Biochemist: The target is a nucleotidyltransferase from Bacteroides reticulotermitis: MDKSKMKLITKLFEDIIEFNATHATDLFFGYCPHIRAVWFRGFAGGWNYKNDSPDLDFTFYYDGALASNPEKLNEVYKYMEDSK

The starting antibody Fv, numbered sequentially along each chain, is: VH: EVQLQESGPSLVKPSQTLSLTCSVTGDSITNRFWSWIRKFPGNKLEYMGYISQLGFTYYHPSLKSRISITRDTSKNQHYLQLSSVTTEDTATYYCANRIPRYWGEGTLVTVSA VL: DIVLTQSPATLSVTPGDSVSLSCRASQSVSTKLHWYQQKSHESPRLLIKYATQSMSGIPSRFSGSGSGTDFTLSINSVETEDFGMYFCQQSLTDPLTFGGGTKLEIK

Predicted complex (target, then binder):
């Protein structure tokens, strides 16, 4: 992962943690180094057994032949912005 | 408390570039999406576009050849430029966030010879 | 573009009446539909977010319902300060779009 993408992704993780601490929406994320990806799942109103279908669900490939356009990270920021 | 204020000329001649500034107080401009929305005579609203928290822009397809949305983080301002204006661009222009909870007061811009 | 069609275009009522304003989307917007009020010489005011979520400080007489393509803003017992324009707006798909508006006016 190049240095600029690393900084974008780590900042995004920090922003998600802060968002989850102050909002009812649960926004999950994970780091998958074996496929060079990070993933995101959001649950408006919070995750529970009655609300377990995500309304944000995608994977961002930061590297390799399937590398995603960096603009796709805007989808996570849109989700947080619209939940504020 | 977030507050937005538009500024710029109220009269622009056809073929010129319309330039507007949105000054933001109460939050850092890098913490939100910022958009421009205009209201035509007859109460029709158009979402012109936005600049994302990451600095990427989205423009309405009908405007994408003429519109530019930029920001200056040191001044906490974002900007609209609309080139090659015609009388059909006469509208009240608002700056706002993405689903706008926060709206500027609006500024009427008239395009007239 | 997702087209939002609001009806009726004009709604004439007496204070105390209860009314419903319709917004219909050309394709599903899930619950990402928002309602605004705009009075003369004012900026728009967000009333309802995500079809049903009332914003802080909005009177309880305003409520939203619907999902997918058919949405309703209900105003129970209209008050004189409620007269003005009402717009719906979708945030599912860029470009974000507004409905054509419903004018709520005194009968």
């Amino acid at each position: 992962m190049d240095k600029s993408k690393m900084k974008l992704i780590t900042k995004l993780f920090e922003d998600i943690i802060e968002f989850n601490a102050t909002h009812a929406t649960d926004l999950f994320f994970g780091y998958c180094p074996h496929i060079r990806a990070v993933w995101f799942r959001g649950f408006a109103g919070g995750w529970n057994y009655k609300n377990d279908s995500p309304d944000l669900d995608f994977t961002f490939y930061y590297d390799g032949a399937l590398a995603s356009n960096p603009e796709k990270l805007n989808e996570v920021y849109k989700y947080m912005e619209d939940s504020k | 408390e977030v507050q937005l204020q538009e500024s710029g000329p109220s009269l622009v001649k056809p073929s010129q570039t319309l330039s507007l500034t949105c000054s933001v107080t109460g939050d850092s401009i890098t913490n939100r999406f910022w958009s421009w929305i205009r209201k035509f005579p007859g109460n029709k609203l158009e979402y012109m576009g936005y600049i994302s928290q990451l600095g990427f822009t989205y423009y309405h397809p009908s405007l994408k050849s003429r519109i530019s949305i930029t920001r200056d983080t040191s001044k906490n301002q974002h900007y609209l430029q609309l080139s090659s204006v015609t009388t059909e661009d006469t509208a009240t222009y608002y700056c706002a966030n993405r689903i706008p909870r926060y709206w500027g007061e609006g500024t009427l811009v008239t395009v007239s010879a | 573009d997702i087209v939002l069609t609001q009806s009726p275009a004009t709604l004439s009522v007496t204070p105390g009446d209860s009314v419903s304003l319709s917004c219909r989307a050309s394709q599903s917007v899930s619950t990402k539909l928002h309602w605004y009020q705009q009075k003369s010489h004012e900026s728009p005011r967000l009333l309802i977010k995500y079809a049903t979520q009332s914003m802080s400080g909005i009177p309880s007489r305003f409520s939203g319902s619907g999902s997918g393509t058919d949405f309703t803003l209900s105003i129970n017992s209209v008050e004189t300060e409620d007269f003005g324009m009402y717009f719906c707006q979708q945030s599912l798909t860029d470009p974000l779009t507004f409905g054509g508006g419903t004018k709520l006016e005194i009968k």

Structural biologist: Every structure and outcome here is computed, with nothing measured in a lab.

Biochemist: Any binding penalty from HC L54F, in CDR-H2?

Structural biologist: Yes, a penalty is predicted. HC Leu54 nestles against target Leu73, Asn74 and Tyr77, while phenylalanine keeps only Tyr77. A flat ring seems to fit poorly here.

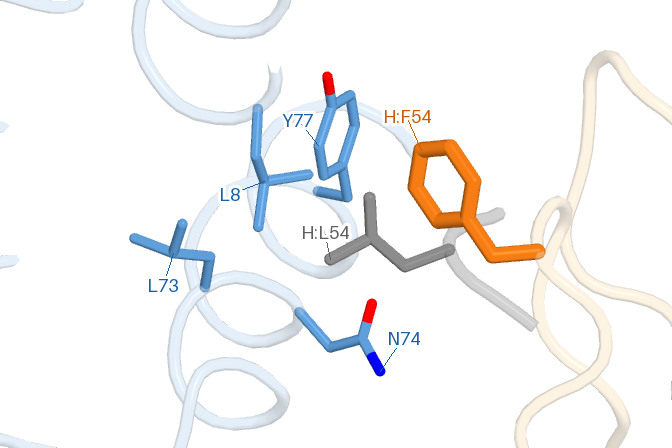
HC L54F near target Leu8, Leu73, Asn74 and Tyr77, with the old side chain gray, the new orange and target residues blue. The close-ups each come from a single predicted structure, whose polar contacts are dashed; a bond that most other predictions lack is treated as absent in the text.

Biochemist: Does HC S52G, in the same loop, improve binding?

Structural biologist: Yes, predicted binding goes up, making this the parent sequence. Glycine gives up serine's hydrogen bond to target Asn74, but HC Phe33 now meets Asn74 and HC Arg32 forms a salt bridge with target Glu81, which may compensate.

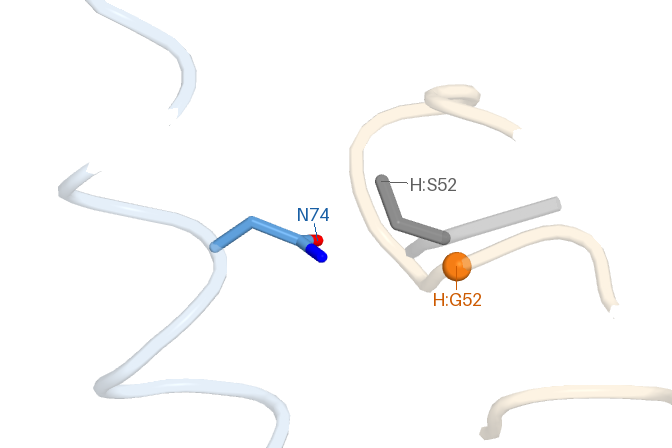
HC S52G beside target Asn74.

Biochemist: Would you keep or drop HC G52S/R101D, restoring serine and changing CDR-H3?

Structural biologist: Keep it as the parent sequence; modelled binding improves. Ser52 regains its bond to target Asn74 and the pose shifts. HC Thr30 and Leu54 reach target Lys11, Leu54 also meets target Leu8, and HC Arg32 loses its salt bridge. Only R101D separates this design from the start, so it likely helps, though indirectly: neither residue at HC 101 steadily touches the target.

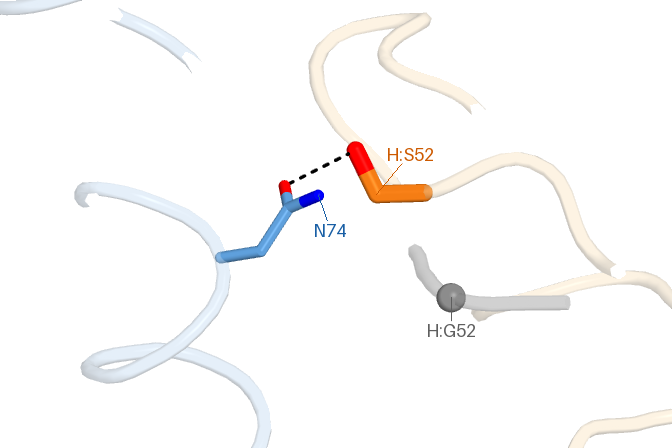
HC G52S beside target Asn74.

Biochemist: Does HC Q53Y, in CDR-H2, cost anything?

Structural biologist: Yes, predicted binding falls. Tyrosine leans on target Tyr77 just as glutamine does, so the added bulk finds no new partner, and HC Ile99 loses touch with target Glu81.

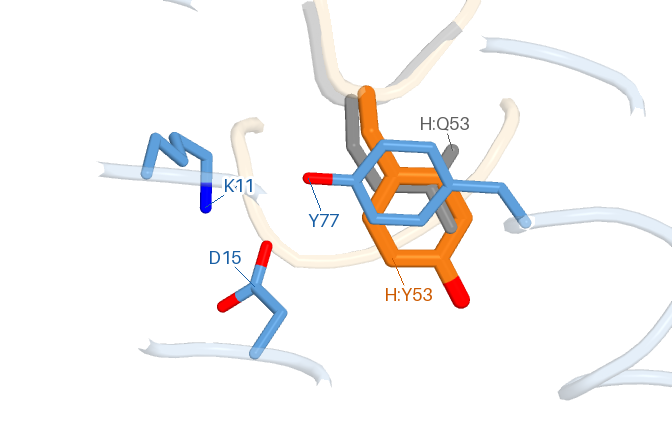
HC Q53Y with target Lys11, Asp15 and Tyr77.

Biochemist: Does LC Y50A, in CDR-L2, make it bind better?

Structural biologist: No, it is predicted to bind far worse. LC Tyr50 rests against target Asp82 and hydrogen-bonds to it and to the backbone of target Glu81. Alanine has neither the reach nor the hydroxyl for that.

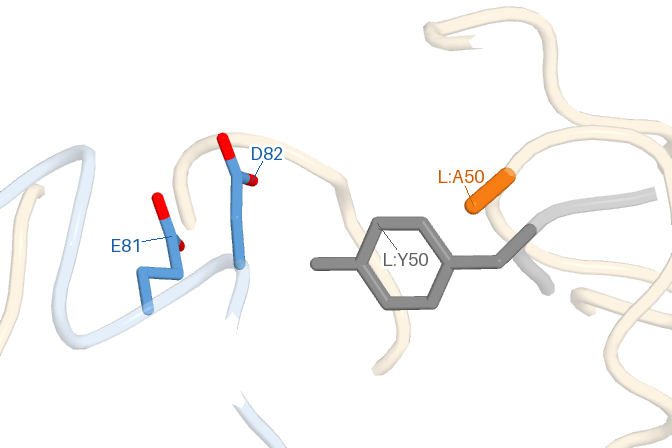
LC Y50A with target Glu81 and Asp82.

Biochemist: Keep or drop LC D94G, in CDR-L3?

Structural biologist: Drop it; computed binding suffers badly. LC Asp94 forms a salt bridge with target Lys78, whereas glycine makes no lasting contact and may also loosen the loop.

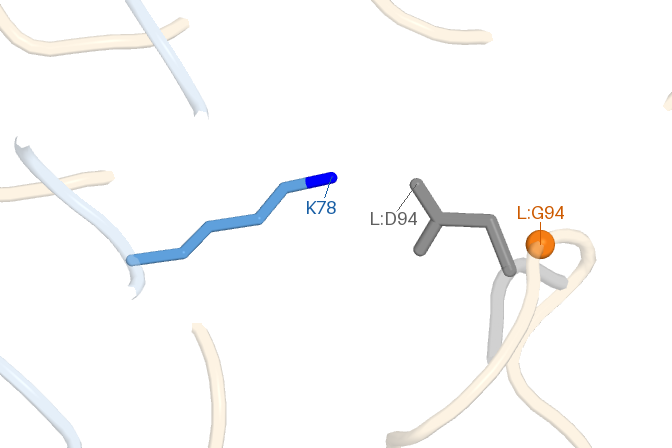
LC D94G beside target Lys78.

Biochemist: Any penalty from HC F56L, in CDR-H2?

Structural biologist: None; the prediction is a bonus, and this becomes the parent sequence. Phenylalanine touches target Leu8, Pro70 and Glu71. Leucine keeps only Pro70 but adds a backbone hydrogen bond to target Asn74, perhaps because a smaller side chain lets the loop settle against the helix.

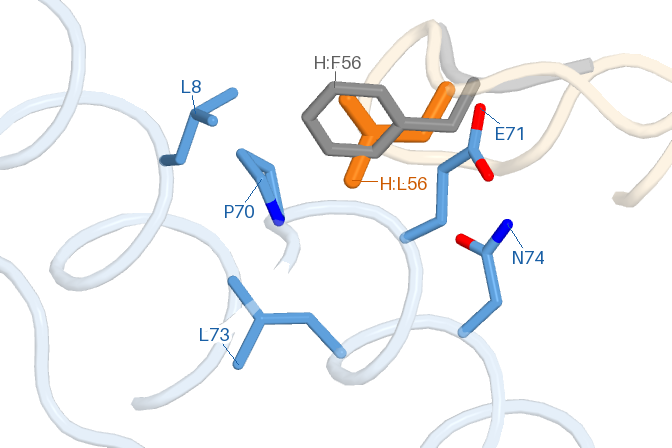
HC F56L with target Leu8, Pro70, Glu71, Leu73 and Asn74.

Biochemist: Is binding better with LC K32Y, in CDR-L1?

Structural biologist: No, it is expected to be far worse. LC Lys32 lies against target Asp82 in a salt bridge, which neutral tyrosine cannot form. The variant's placement is too uncertain to describe new contacts.

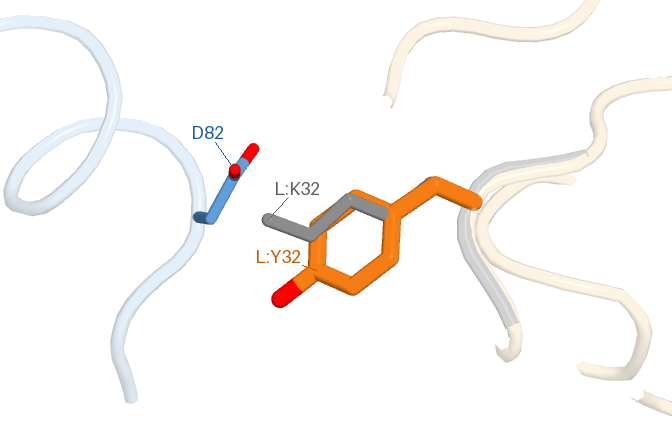
LC K32Y beside target Asp82, with the variant laid onto the earlier design's pose.

Biochemist: Would you keep HC Q53Y now that HC Leu56 is in place?

Structural biologist: Drop it; predicted binding suffers again. Tyrosine retains glutamine's contact with target Tyr77 and even hydrogen-bonds to target Glu81, but the backbone bond from HC Leu56 to target Asn74 disappears. A local gain may be unsettling the rest of the loop.

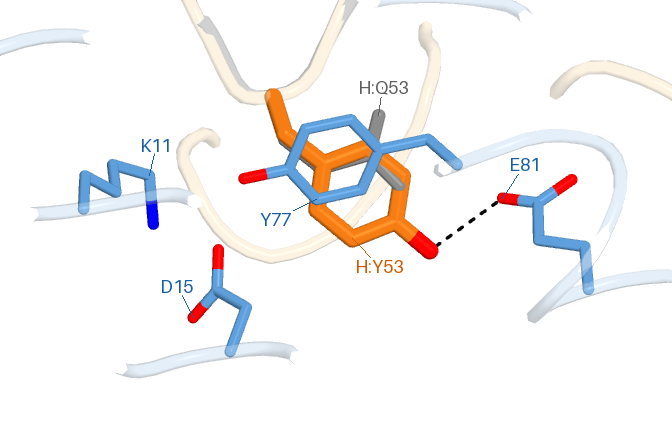
HC Q53Y with target Lys11, Asp15, Tyr77 and Glu81.

Biochemist: Is there a penalty for HC Q53N/L56F?

Structural biologist: Yes, a large one in the model. Asn53 still touches target Tyr77, while Phe56 meets target Glu71 and Asn74 but loses Pro70 and the backbone bond. The pose shifts, and HC Thr30 and Leu54 leave target Lys11. Neither swap can be assigned the whole loss.

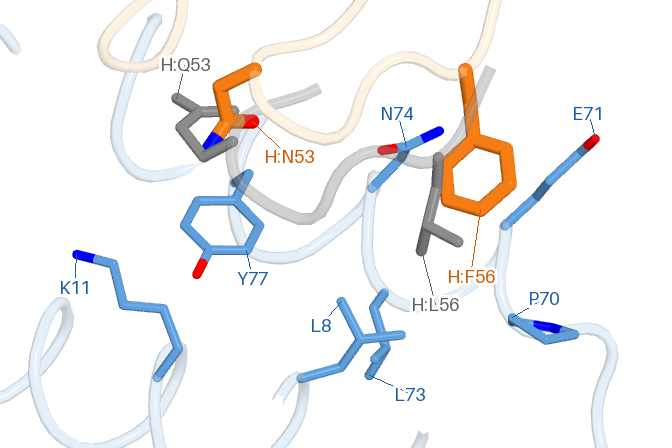
HC Q53N/L56F with target Leu8, Lys11, Pro70, Glu71, Leu73, Asn74 and Tyr77.

Biochemist: Does HC L54F improve the current parent sequence?

Structural biologist: No, predicted binding drops sharply. HC Leu54 now sits among target Leu8, Lys11, Leu73 and Tyr77. The ring loses Lys11, and the backbone bonds from HC Thr30 to target Lys11 and HC Leu56 to target Asn74 go too, suggesting it is too bulky.

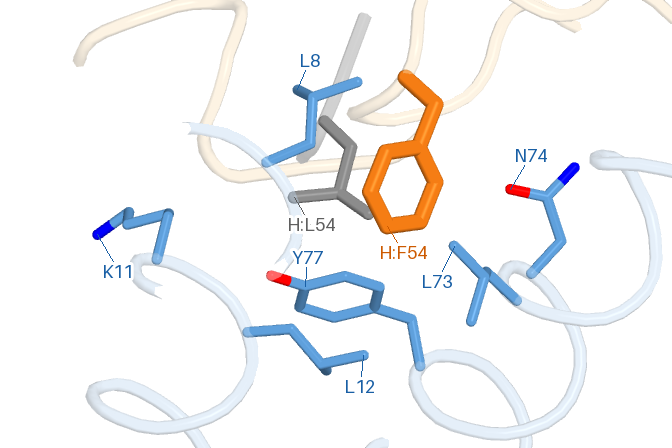
HC L54F with target Leu8, Lys11, Leu12, Leu73, Asn74 and Tyr77.

Biochemist: Keep or drop HC Q53R?

Structural biologist: Drop it; modelled binding is much weaker. Arginine keeps target Tyr77 and gains a salt bridge with target Asp15, but brings positive charge near target Lys11, which loses its bond to HC Thr30. Repulsion plausibly outweighs the new pairing.

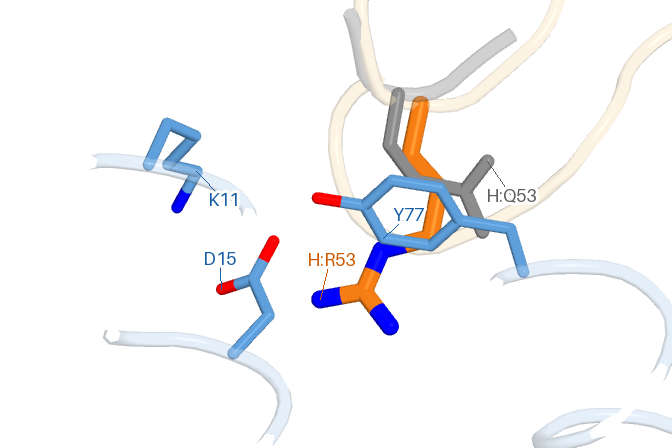
HC Q53R with target Lys11, Asp15 and Tyr77.

Biochemist: Any penalty from HC L54I/L56I?

Structural biologist: None predicted, and no bonus either, so the parent sequence stays. Ile54 keeps leucine's partners. Ile56 holds target Pro70 and the backbone bond while adding contact with target Glu71, Leu73 and Asn74. Similarly sized aliphatic side chains seem tolerated, though more contact brings no evident benefit.

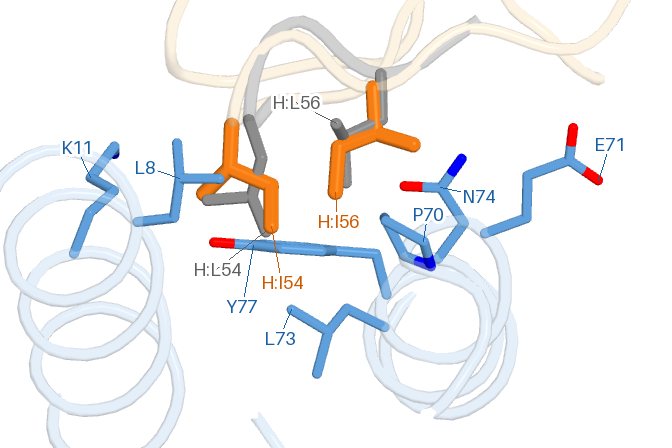
HC L54I/L56I with target Leu8, Lys11, Pro70, Glu71, Leu73, Asn74 and Tyr77.

Biochemist: Does LC D94A strengthen binding?

Structural biologist: No, computed binding weakens. Alanine removes a negative charge near target Glu75, but also the salt bridge to target Lys78. That attraction apparently matters more than the repulsion.

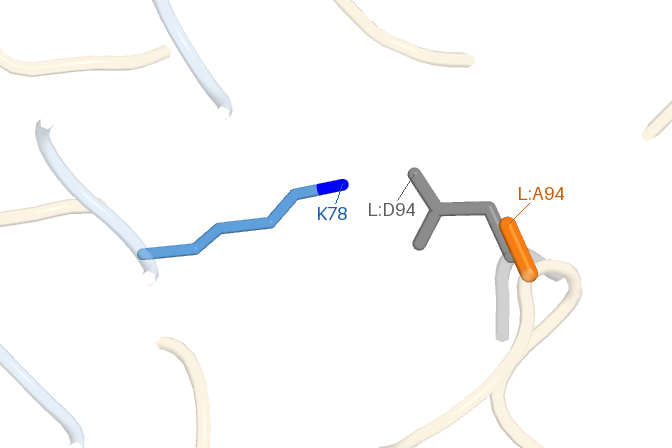
LC D94A beside target Lys78.

Biochemist: Would you keep HC L54W?

Structural biologist: Drop it; predicted binding suffers greatly. Tryptophan retains target Leu8, Leu73 and Tyr77 but loses Lys11. The backbone bonds of HC Thr30 and Leu56 vanish, and Leu56 leaves target Pro70. As with phenylalanine, crowding is the likely cause.

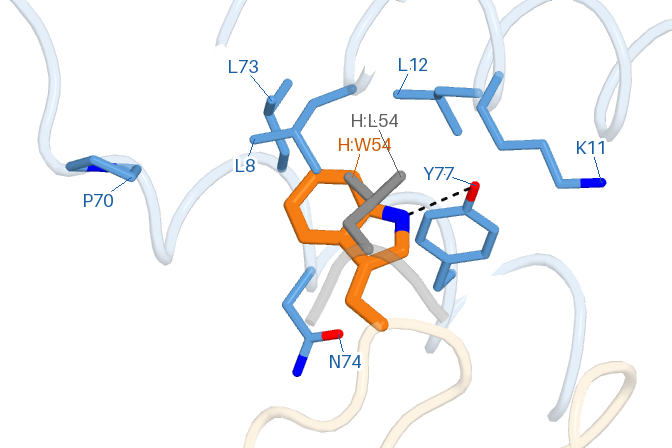
HC L54W with target Leu8, Lys11, Leu12, Pro70, Leu73, Asn74 and Tyr77.

Biochemist: Does LC D94Y carry a penalty?

Structural biologist: Yes, a heavy one is expected. Tyrosine lies against target Lys78 without pairing with its charge, and HC Leu56 loses its backbone bond. Taken with glycine and alanine, this suggests the position needs its negative charge.

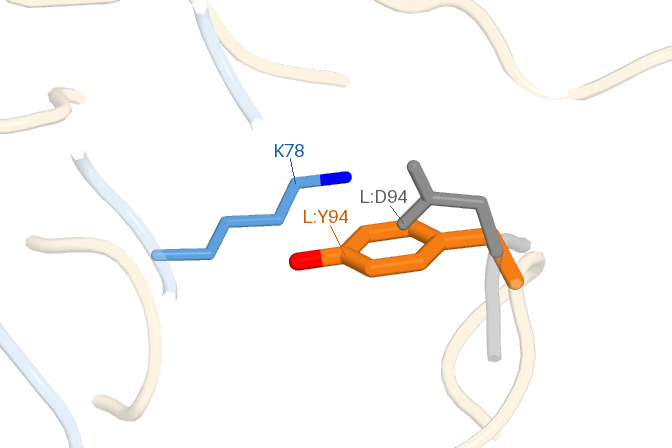
LC D94Y beside target Lys78.

Biochemist: Does HC F33Y, in CDR-H1, make it bind better?

Structural biologist: No, far worse in the prediction. HC Phe33 fits against target Asn74, Tyr77 and Lys78. Tyrosine keeps Tyr77 and Lys78 and hydrogen-bonds to the Asn74 backbone, but HC Leu56 loses its own bond to Asn74. The hydroxyl may disturb an already snug fit.

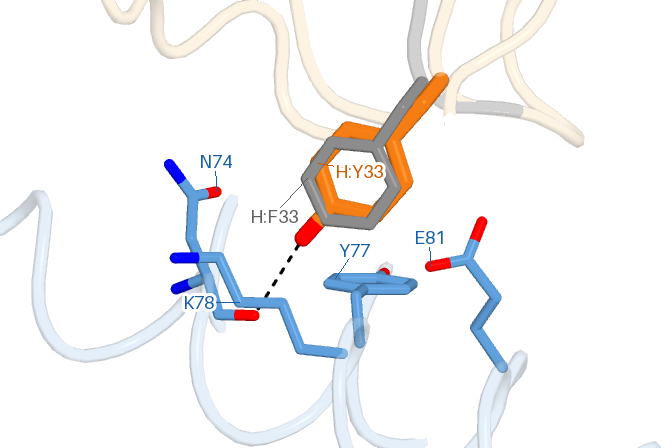
HC F33Y with target Asn74, Tyr77, Lys78 and Glu81.

Biochemist: Which design comes out best overall?

Structural biologist: The one carrying HC F56L/R101D, which has a confidently modelled interface and is predicted to bind far better than the start: VH: EVQLQESGPSLVKPSQTLSLTCSVTGDSITNRFWSWIRKFPGNKLEYMGYISQLGLTYYHPSLKSRISITRDTSKNQHYLQLSSVTTEDTATYYCANRIPDYWGEGTLVTVSA VL: DIVLTQSPATLSVTPGDSVSLSCRASQSVSTKLHWYQQKSHESPRLLIKYATQSMSGIPSRFSGSGSGTDFTLSINSVETEDFGMYFCQQSLTDPLTFGGGTKLEIK

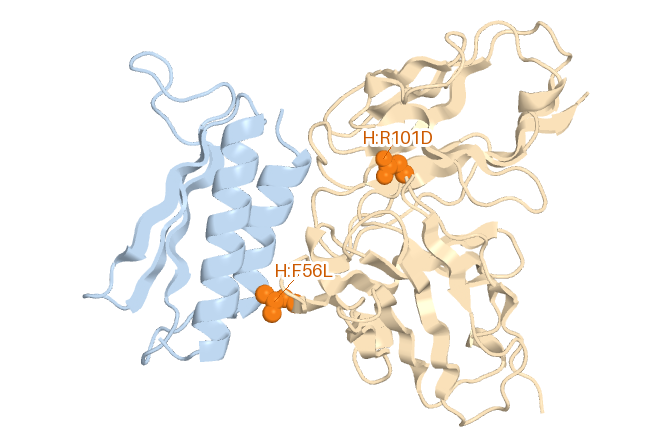
The final complex, with the target pale blue, the binder pale orange and side chains differing from the start as orange spheres.

Biochemist: So what does this target want from a binder?

Structural biologist: The predictions favor compact hydrophobic side chains at one end of this helical site and matched charges at the other. HC 54 suits leucine, among target Leu8, Lys11, Leu73 and Tyr77, as does HC 56, beside target Pro70; isoleucine at both does about as well. HC Phe33 and Gln53 cover target Tyr77, and Asp is favored at HC 101, outside the contact surface.

Target Lys78 pairs with LC Asp94, and target Asp82 with LC Lys32 and Tyr50. In the final model, HC Tyr50 also hydrogen-bonds to target Lys78, HC Ser52 to target Asn74, and HC Arg98 forms a salt bridge with target Glu81.

The predictions disfavor aromatic rings at HC 54 and 56, tyrosine or arginine at HC 53, a hydroxyl on HC Phe33, and removing those LC polar partners. They also argue against new contacts that cost the backbone hydrogen bonds to target Lys11 and Asn74.